Side-chain substitutions in a nanobody against Leptospira molybdopterin cofactor biosynthesis protein D

The target, molybdopterin cofactor biosynthesis protein D from Leptospira, is represented by this sequence: MKVEILCFAALKDFFPIKQTIEIEFNFNVSQLKEFLGKQNPNAVKILNVSRVSINQRIVKEAEIIPENAIIAILPPSSGG

The starting binder is a nanobody of 124 residues: DVQLVESGGGLVHPGGSLRLSCAASGRTFSIYAMGWFRQAPGKDREFVAAIILSMDFAYYADSVQGRFTISRDNDKNSVYLQMNSLKPEDTAVYYCAAAVEDSGGVDESDYDYWGRGTQVTVSS

Modelled complex:
Amino acid sequence: MKVEILCFAALKDFFPIKQTIEIEFNFNVSQLKEFLGKQNPNAVKILNVSRVSINQRIVKEAEIIPENAIIAILPPSSGG
Amino acid sequence: DVQLVESGGGLVHPGGSLRLSCAASGRTFSIYAMGWFRQAPGKDREFVAAIILSMDFAYYADSVQGRFTISRDNDKNSVYLQMNSLKPEDTAVYYCAAAVEDSGGVDESDYDYWGRGTQVTVSS
Repeated sequence: MKVEILCFAALKDFFPIKQTIEIEFNFNVSQLKEFLGKQNPNAVKILNVSRVSINQRIVKEAEIIPENAIIAILPPSSGG
Repeated sequence: DVQLVESGGGLVHPGGSLRLSCAASGRTFSIYAMGWFRQAPGKDREFVAAIILSMDFAYYADSVQGRFTISRDNDKNSVYLQMNSLKPEDTAVYYCAAAVEDSGGVDESDYDYWGRGTQVTVSS
């Protein structure tokens, strides 16, 4: 199934700001983070601490991703 | 630095609506995101909604999605929270928050500046 990924803040150093990817049906948020981490292992740490929205709603790691979802990955403040 | 002033709180019956406003002043050119948190008596402050200004991208806590809408005005120094279908559980002090780093997250620690809060009471 197709989903759209929006990457914000420091995540833009590891992934395109916007991309469409194909994932299996019934992927949850945790599985998506693992999939992206395999594409770019340098992003694993920031992905693990990032919050995720599905269609603008903040969700938990176990949330199942619907077809054609718009997924935003929102890392915490860099803190400085 | 940055000052945030909330307004628009009040008392409303269940099912009613309120619109909160937050005006930012000071060094507003550095603001990356603005949002709303709320704190009910005896509870921790919790995320409600935020908007990343450069992307015009809004996101919401699960508990308010579909009922609340965050928006900004044309000068980009003010944000609004339209609260519809209010429930007694929405009773809280609502705080405006601003982040100057390129993040806006959902945690209090992700936000650098805070307003004093405005009370919203939903009661029959």

The site on the target comprises strand residues L6, F8, R51, S53, A72 and L74, the helical K12, and loop residues including A9, N55 to I58 and P75 to S77. All structures and binding outcomes described here are computed, and none has been measured. Residues are numbered sequentially along each chain, without an antibody numbering scheme.

In the starting complex, I52, M55 and F57 of the binder's CDR2 gather around target F8. Binder A58 and Y60 form backbone hydrogen bonds to the target's Q56 to I58 segment, and framework D62 pairs with target R57. CDR3 touches target A9, R51, I58, P76 and S77. Each mutant alters the binder and is compared with the best design so far, initially the starting nanobody.

F57->P + S103->N is predicted to be very harmful. Binder F57 in CDR2 normally lies against target L6, F8, Q56 and A72, while S103 in CDR3 touches target S77. The mutant has no reliable pose, so its contacts are unknown. Proline removes the aromatic ring and restricts the backbone, either of which could unsettle CDR2.

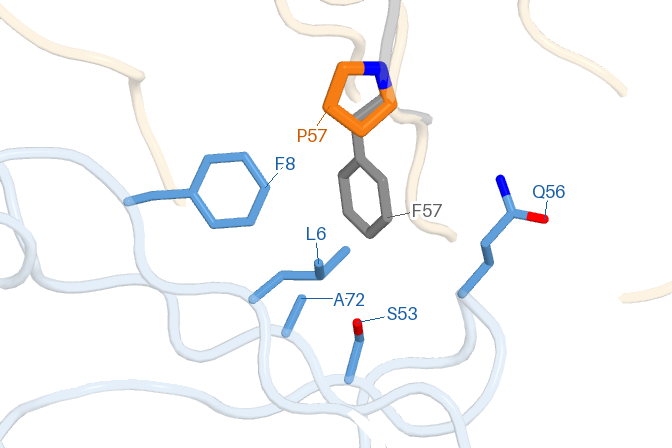
F57->P laid onto the earlier design's pose near target L6, F8, Q56 and A72, with the old side chain gray, the new one orange and target residues blue. Throughout, dashed lines are the polar contacts of just the one model drawn; only those that persist from model to model count as bonds in the text.

With F57->I + V106->R, the modelled interaction gets much weaker, and again no dependable pose emerges. Isoleucine is hydrophobic but lacks the broad face of phenylalanine. In CDR3, V106 rests on target R51 and I58, so an arginine there may bring like charges together.

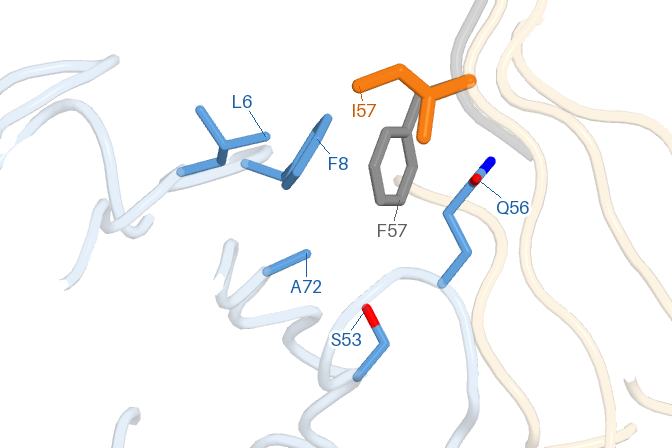
F57->I laid onto the earlier design's pose near target L6, F8, Q56 and A72.

Y32->F + D102->L is computed to be strongly unfavorable. In CDR1, Y32 only grazes target F8 and A9, and F32 keeps no steady contact. In CDR3, leucine touches target A9 as the aspartate did, and binder M55 gains contact with target I17. These small shifts do not explain so large a loss.

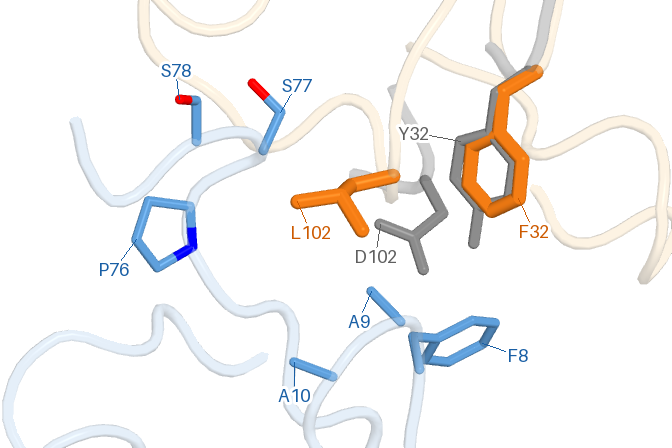
D102->L and Y32->F with target F8, A9, P76 and S77.

For S103->K + V106->A, the modelled interaction gets weaker. Lysine maintains the contact with target S77, and binder Y59 gains one with target Q56. The shorter alanine still touches target I58 but no longer reaches R51, a loss of packing that may contribute.

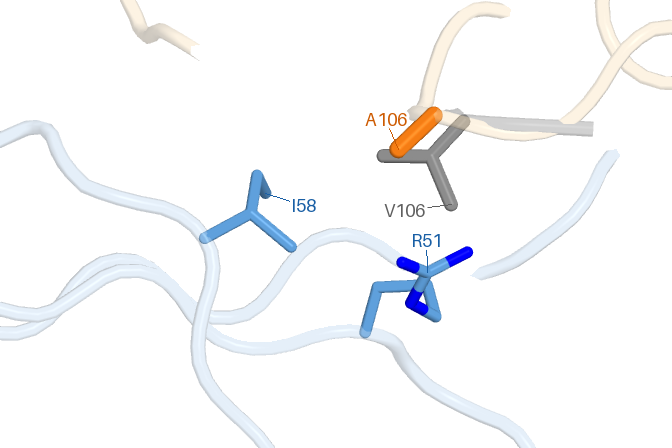
V106->A beside target R51 and I58.

F57->S + S103->N is predicted to do substantial harm, and the binder cannot be placed with confidence. A small polar serine would leave the hydrophobic patch of target L6, F8 and A72 poorly covered. However, S103->N also accompanied the proline mutant and may share responsibility.

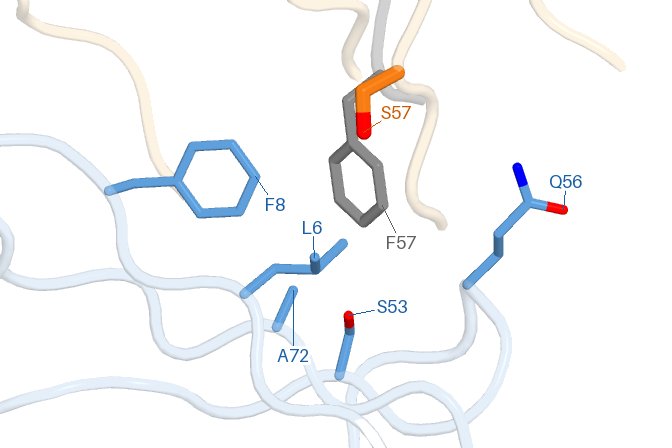
F57->S near target L6, F8, Q56 and A72.

Y59->R + E101->F is computed to be highly unfavorable and leaves the pose uncertain. The ring of Y59 in CDR2 normally covers target I58 and L74, nonpolar neighbors that probably suit arginine less well. E101 in CDR3 has no steady target contact to lose, although a phenylalanine might alter the loop itself.

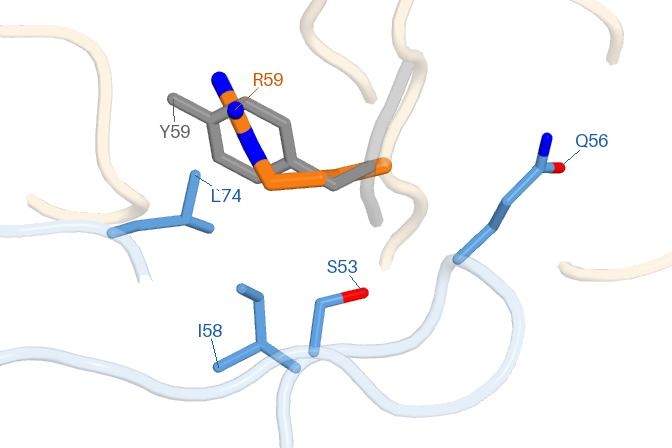
Y59->R near target Q56, I58 and L74.

The pair Y59->L + G105->I is predicted to be harmful. Leucine touches target Q56 and I58 but loses the tyrosine's contact with L74. Position 105 in CDR3 makes no steady contact with either side chain. Binder M55, F57 and S103 also lose contact with target F8, Q56 and S77, respectively, suggesting a wider loosening of the fit.

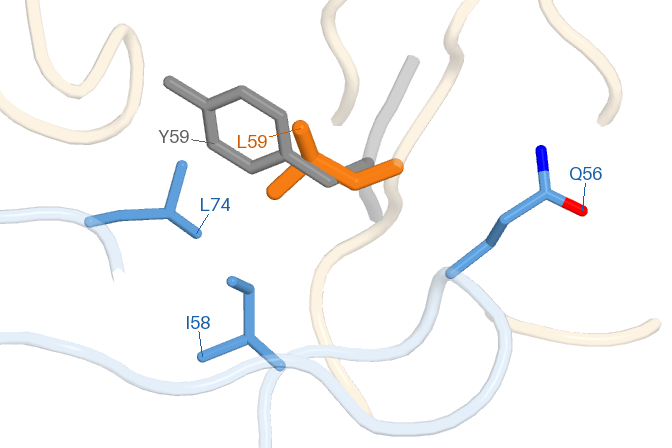
Y59->L with target Q56, I58 and L74.

F57->R + V106->T makes the modelled interaction much weaker, with no trustworthy pose. Threonine resembles valine in shape but adds polarity beside target I58, while arginine brings charge to the patch around target F8. Every replacement of binder F57 so far has had this result, which implicates the ring, although none is tested alone.

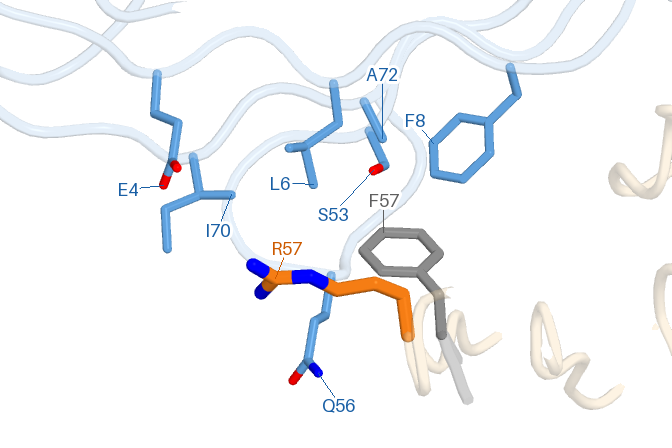
F57->R near target L6, F8, Q56 and A72.

D102->E + G105->A is predicted to be helpful. Glutamate keeps the contact with target A9 and, being one methylene longer, reaches a salt bridge with target K12. Binder A105 has no steady contact, but neighboring G104 gains a backbone hydrogen bond with target P75. Binder V106 shifts from target I58 to L74, and Y59 adds target Q56. The salt bridge or a better-seated CDR3 could account for the gain. Both substitutions are carried forward in the new best design so far.

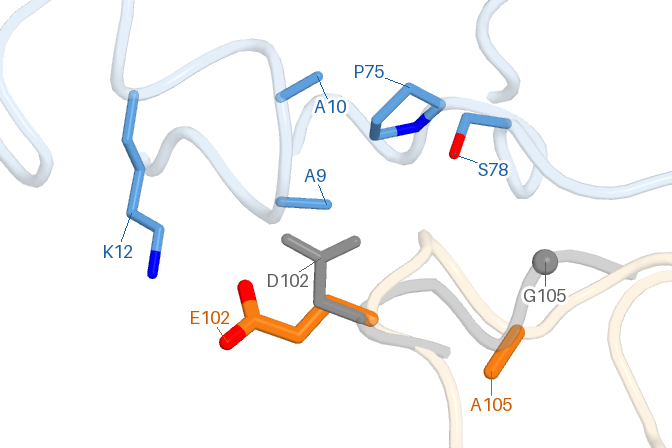
D102->E and G105->A with target A9, K12 and P75.

Under Y32->F + G104->A, the modelled interaction weakens sharply. F32 again loses the faint contact with target F8 and A9. A104 only brushes target L74 and P75, without the glycine's backbone hydrogen bond. Binder V106 slips back from target L74 to I58, and D110 touches target P76 but loses a hydrogen bond to S77. Even a methyl group may disturb this loop, though Y32->F could also be costly.

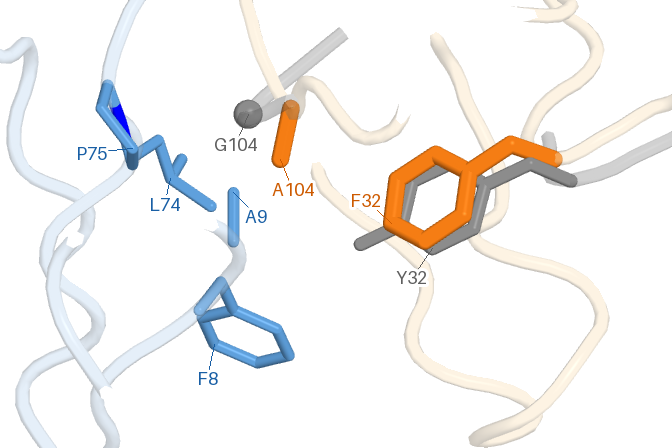
G104->A and Y32->F with target F8, A9, L74 and P75.

S103->Y + S109->E is computed to be very unfavorable. Tyrosine extends the serine's contact with target S77 to P76, while CDR3 position 109 stays at the fringe of target S77. Binder E102 loses contact with target A9, so the bulky ring may displace its neighbor.

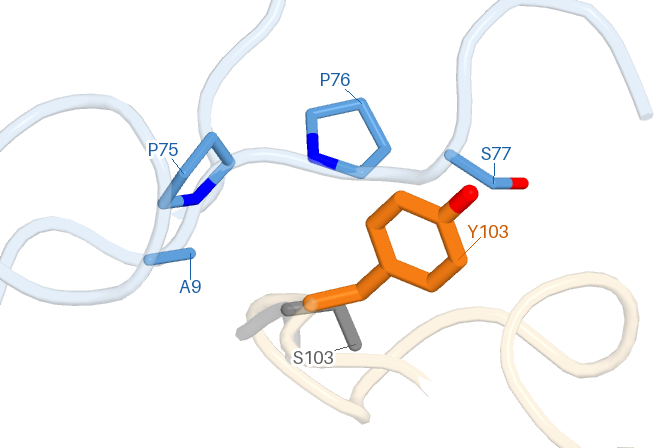
S103->Y beside target A9, P75, P76 and S77.

M55->V + G104->L is predicted to be severely harmful. Valine scarcely reaches target F8, which methionine packed against. Leucine retains the hydrogen bond with target P75 and adds contacts with F8 and L74, but binder V106 moves from target L74 to I58. Keeping that hydrogen bond is evidently not enough, perhaps because leucine crowds the site or valine is too short.

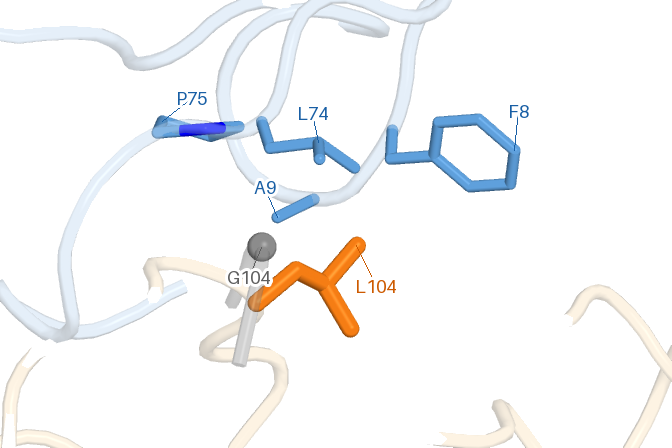
G104->L with target F8, A9, L74 and P75.

The modelled interaction also gets far weaker with S103->R + G104->Q. Arginine still touches target S77. Glutamine keeps the bond with target P75, adds one to the L74 backbone and lies against R51, L74, P75 and P76. Yet binder V106 loses target L74, and D110 loses its bond to the target S77 backbone. Each side chain tried at 104 coincides with V106 leaving L74, suggesting that glycine lets the surrounding loop settle.

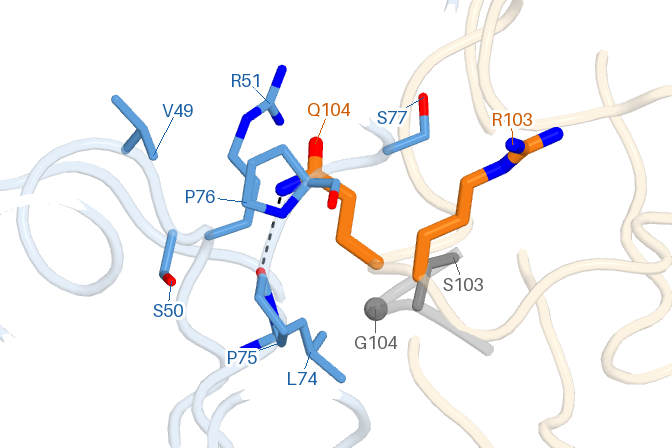
G104->Q and S103->R with target R51, L74, P75, P76 and S77.

M55->E + E101->R is computed to be favorable. Glutamate preserves the packing against target F8, presumably through its methylene groups. Whereas E101 only skims target S77 and G79 in the best design so far, arginine lies against S77 and hydrogen bonds to it. That is a plausible source of the gain, although the pair is not separated. The salt bridge from binder E102 to target K12 disappears, so it seems dispensable. This mutant becomes the best design so far, and both substitutions are retained.

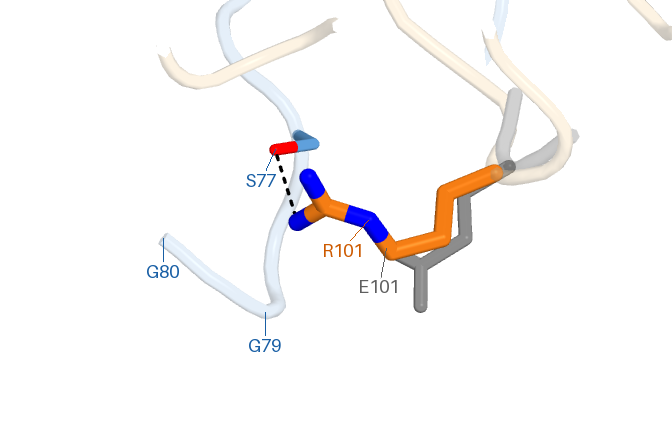
E101->R near target S77, G79 and G80.

With Y59->R + D107->P, the modelled interaction is weaker. Arginine keeps the tyrosine's contacts with target Q56, I58 and L74, but proline in CDR3 abolishes the aspartate's salt bridge with target R51. Binder S103 and D110 gain target P76, while F57 loses target Q56 and E102 loses target A9. Arginine can thus occupy position 59 in this background, and the missing charge pair may explain part of the cost.

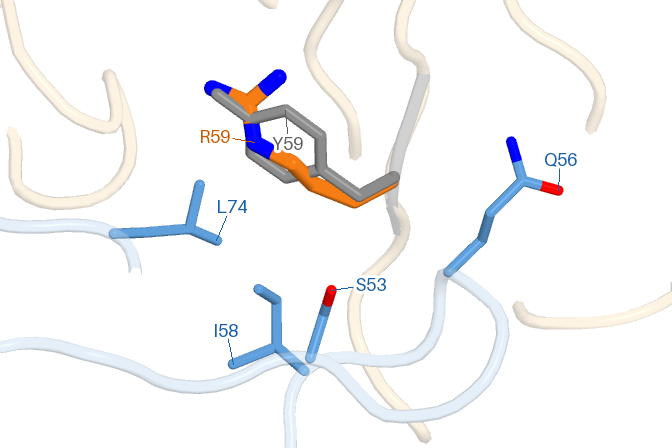
Y59->R with target Q56, I58 and L74.

S103->M + D107->G is predicted to be harmful. Methionine touches target P76 as well as S77, but glycine cannot pair with target R51. Binder R101 also loses its packing on target S77, and framework F47 loses target I58. The added nonpolar contact apparently fails to compensate.

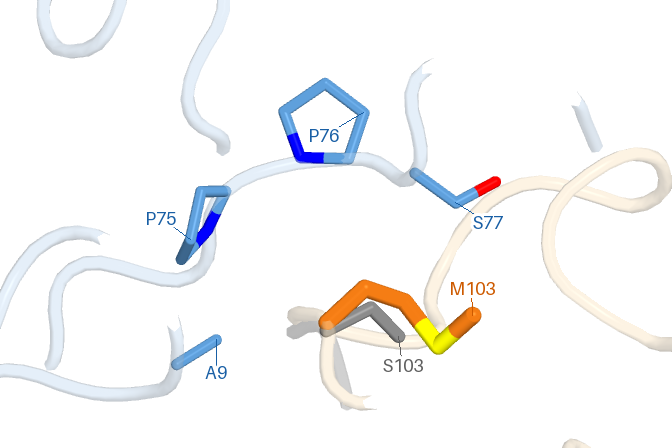
S103->M beside target A9, P75, P76 and S77.

I52->F + D107->V is computed to be markedly unfavorable. Phenylalanine keeps the isoleucine's contact with target F8 and reaches L74. Valine makes only glancing contact with target R51, and binder R101 no longer packs against target S77. The salt bridge is lost in every mutant at 107, and the greater cost here may reflect crowding by the ring or a poor fit of valine.

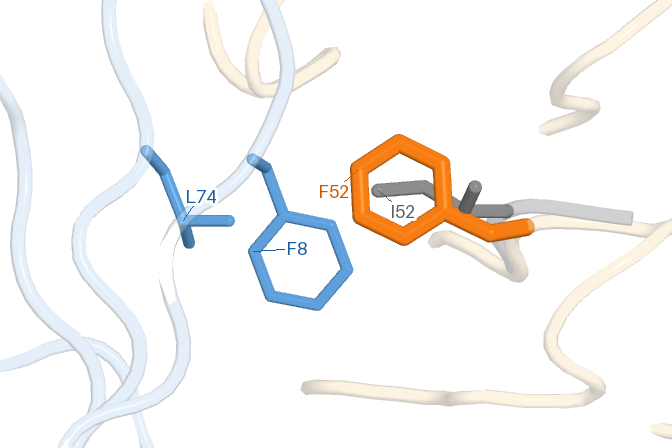
I52->F against target F8 and L74.

The best design overall carries M55->E + E101->R + D102->E + G105->A. Its modelled interaction is much stronger than that of the starting nanobody, and its interface is predicted with confidence.

Its sequence is: DVQLVESGGGLVHPGGSLRLSCAASGRTFSIYAMGWFRQAPGKDREFVAAIILSEDFAYYADSVQGRFTISRDNDKNSVYLQMNSLKPEDTAVYYCAAAVRESGAVDESDYDYWGRGTQVTVSS

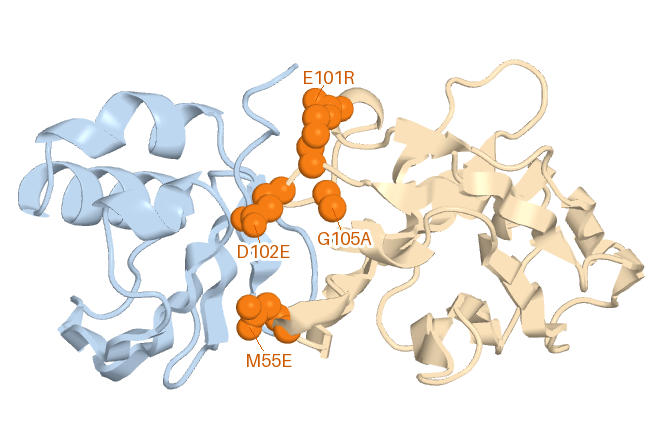
The final complex, with the target pale blue, the binder pale orange and the side chains that differ from the start shown as orange spheres.

Because every substitution is made in a pair, the preferences of this target are inferred. The predictions favor aromatic CDR2 side chains on its hydrophobic strand surface, with binder F57 over target L6, F8 and A72 and binder Y59 over target I58 and L74. Beside target F8, they favor keeping binder I52 and an unbranched side chain, methionine or glutamate, at 55. The backbone bonds from binder A58 and Y60 and the salt bridge from binder D62 to target R57 persist, but these positions are untested.

In CDR3, the predictions favor a long hydrogen-bond donor at 101 for target S77, and glutamate at 102 beside target A9, together with alanine at 105. They also favor a small serine at 103, glycine at 104 against target P75, valine at 106 against target R51 and L74, and an acid at 107 to pair with target R51. They disfavor removing the ring at binder position 57, enlarging 52, 103 or 104, giving up the charge at 107 and, less clearly, removing the hydroxyl of Y32. In these models, the extra contacts of a larger side chain often come at the expense of contacts made by its neighbors.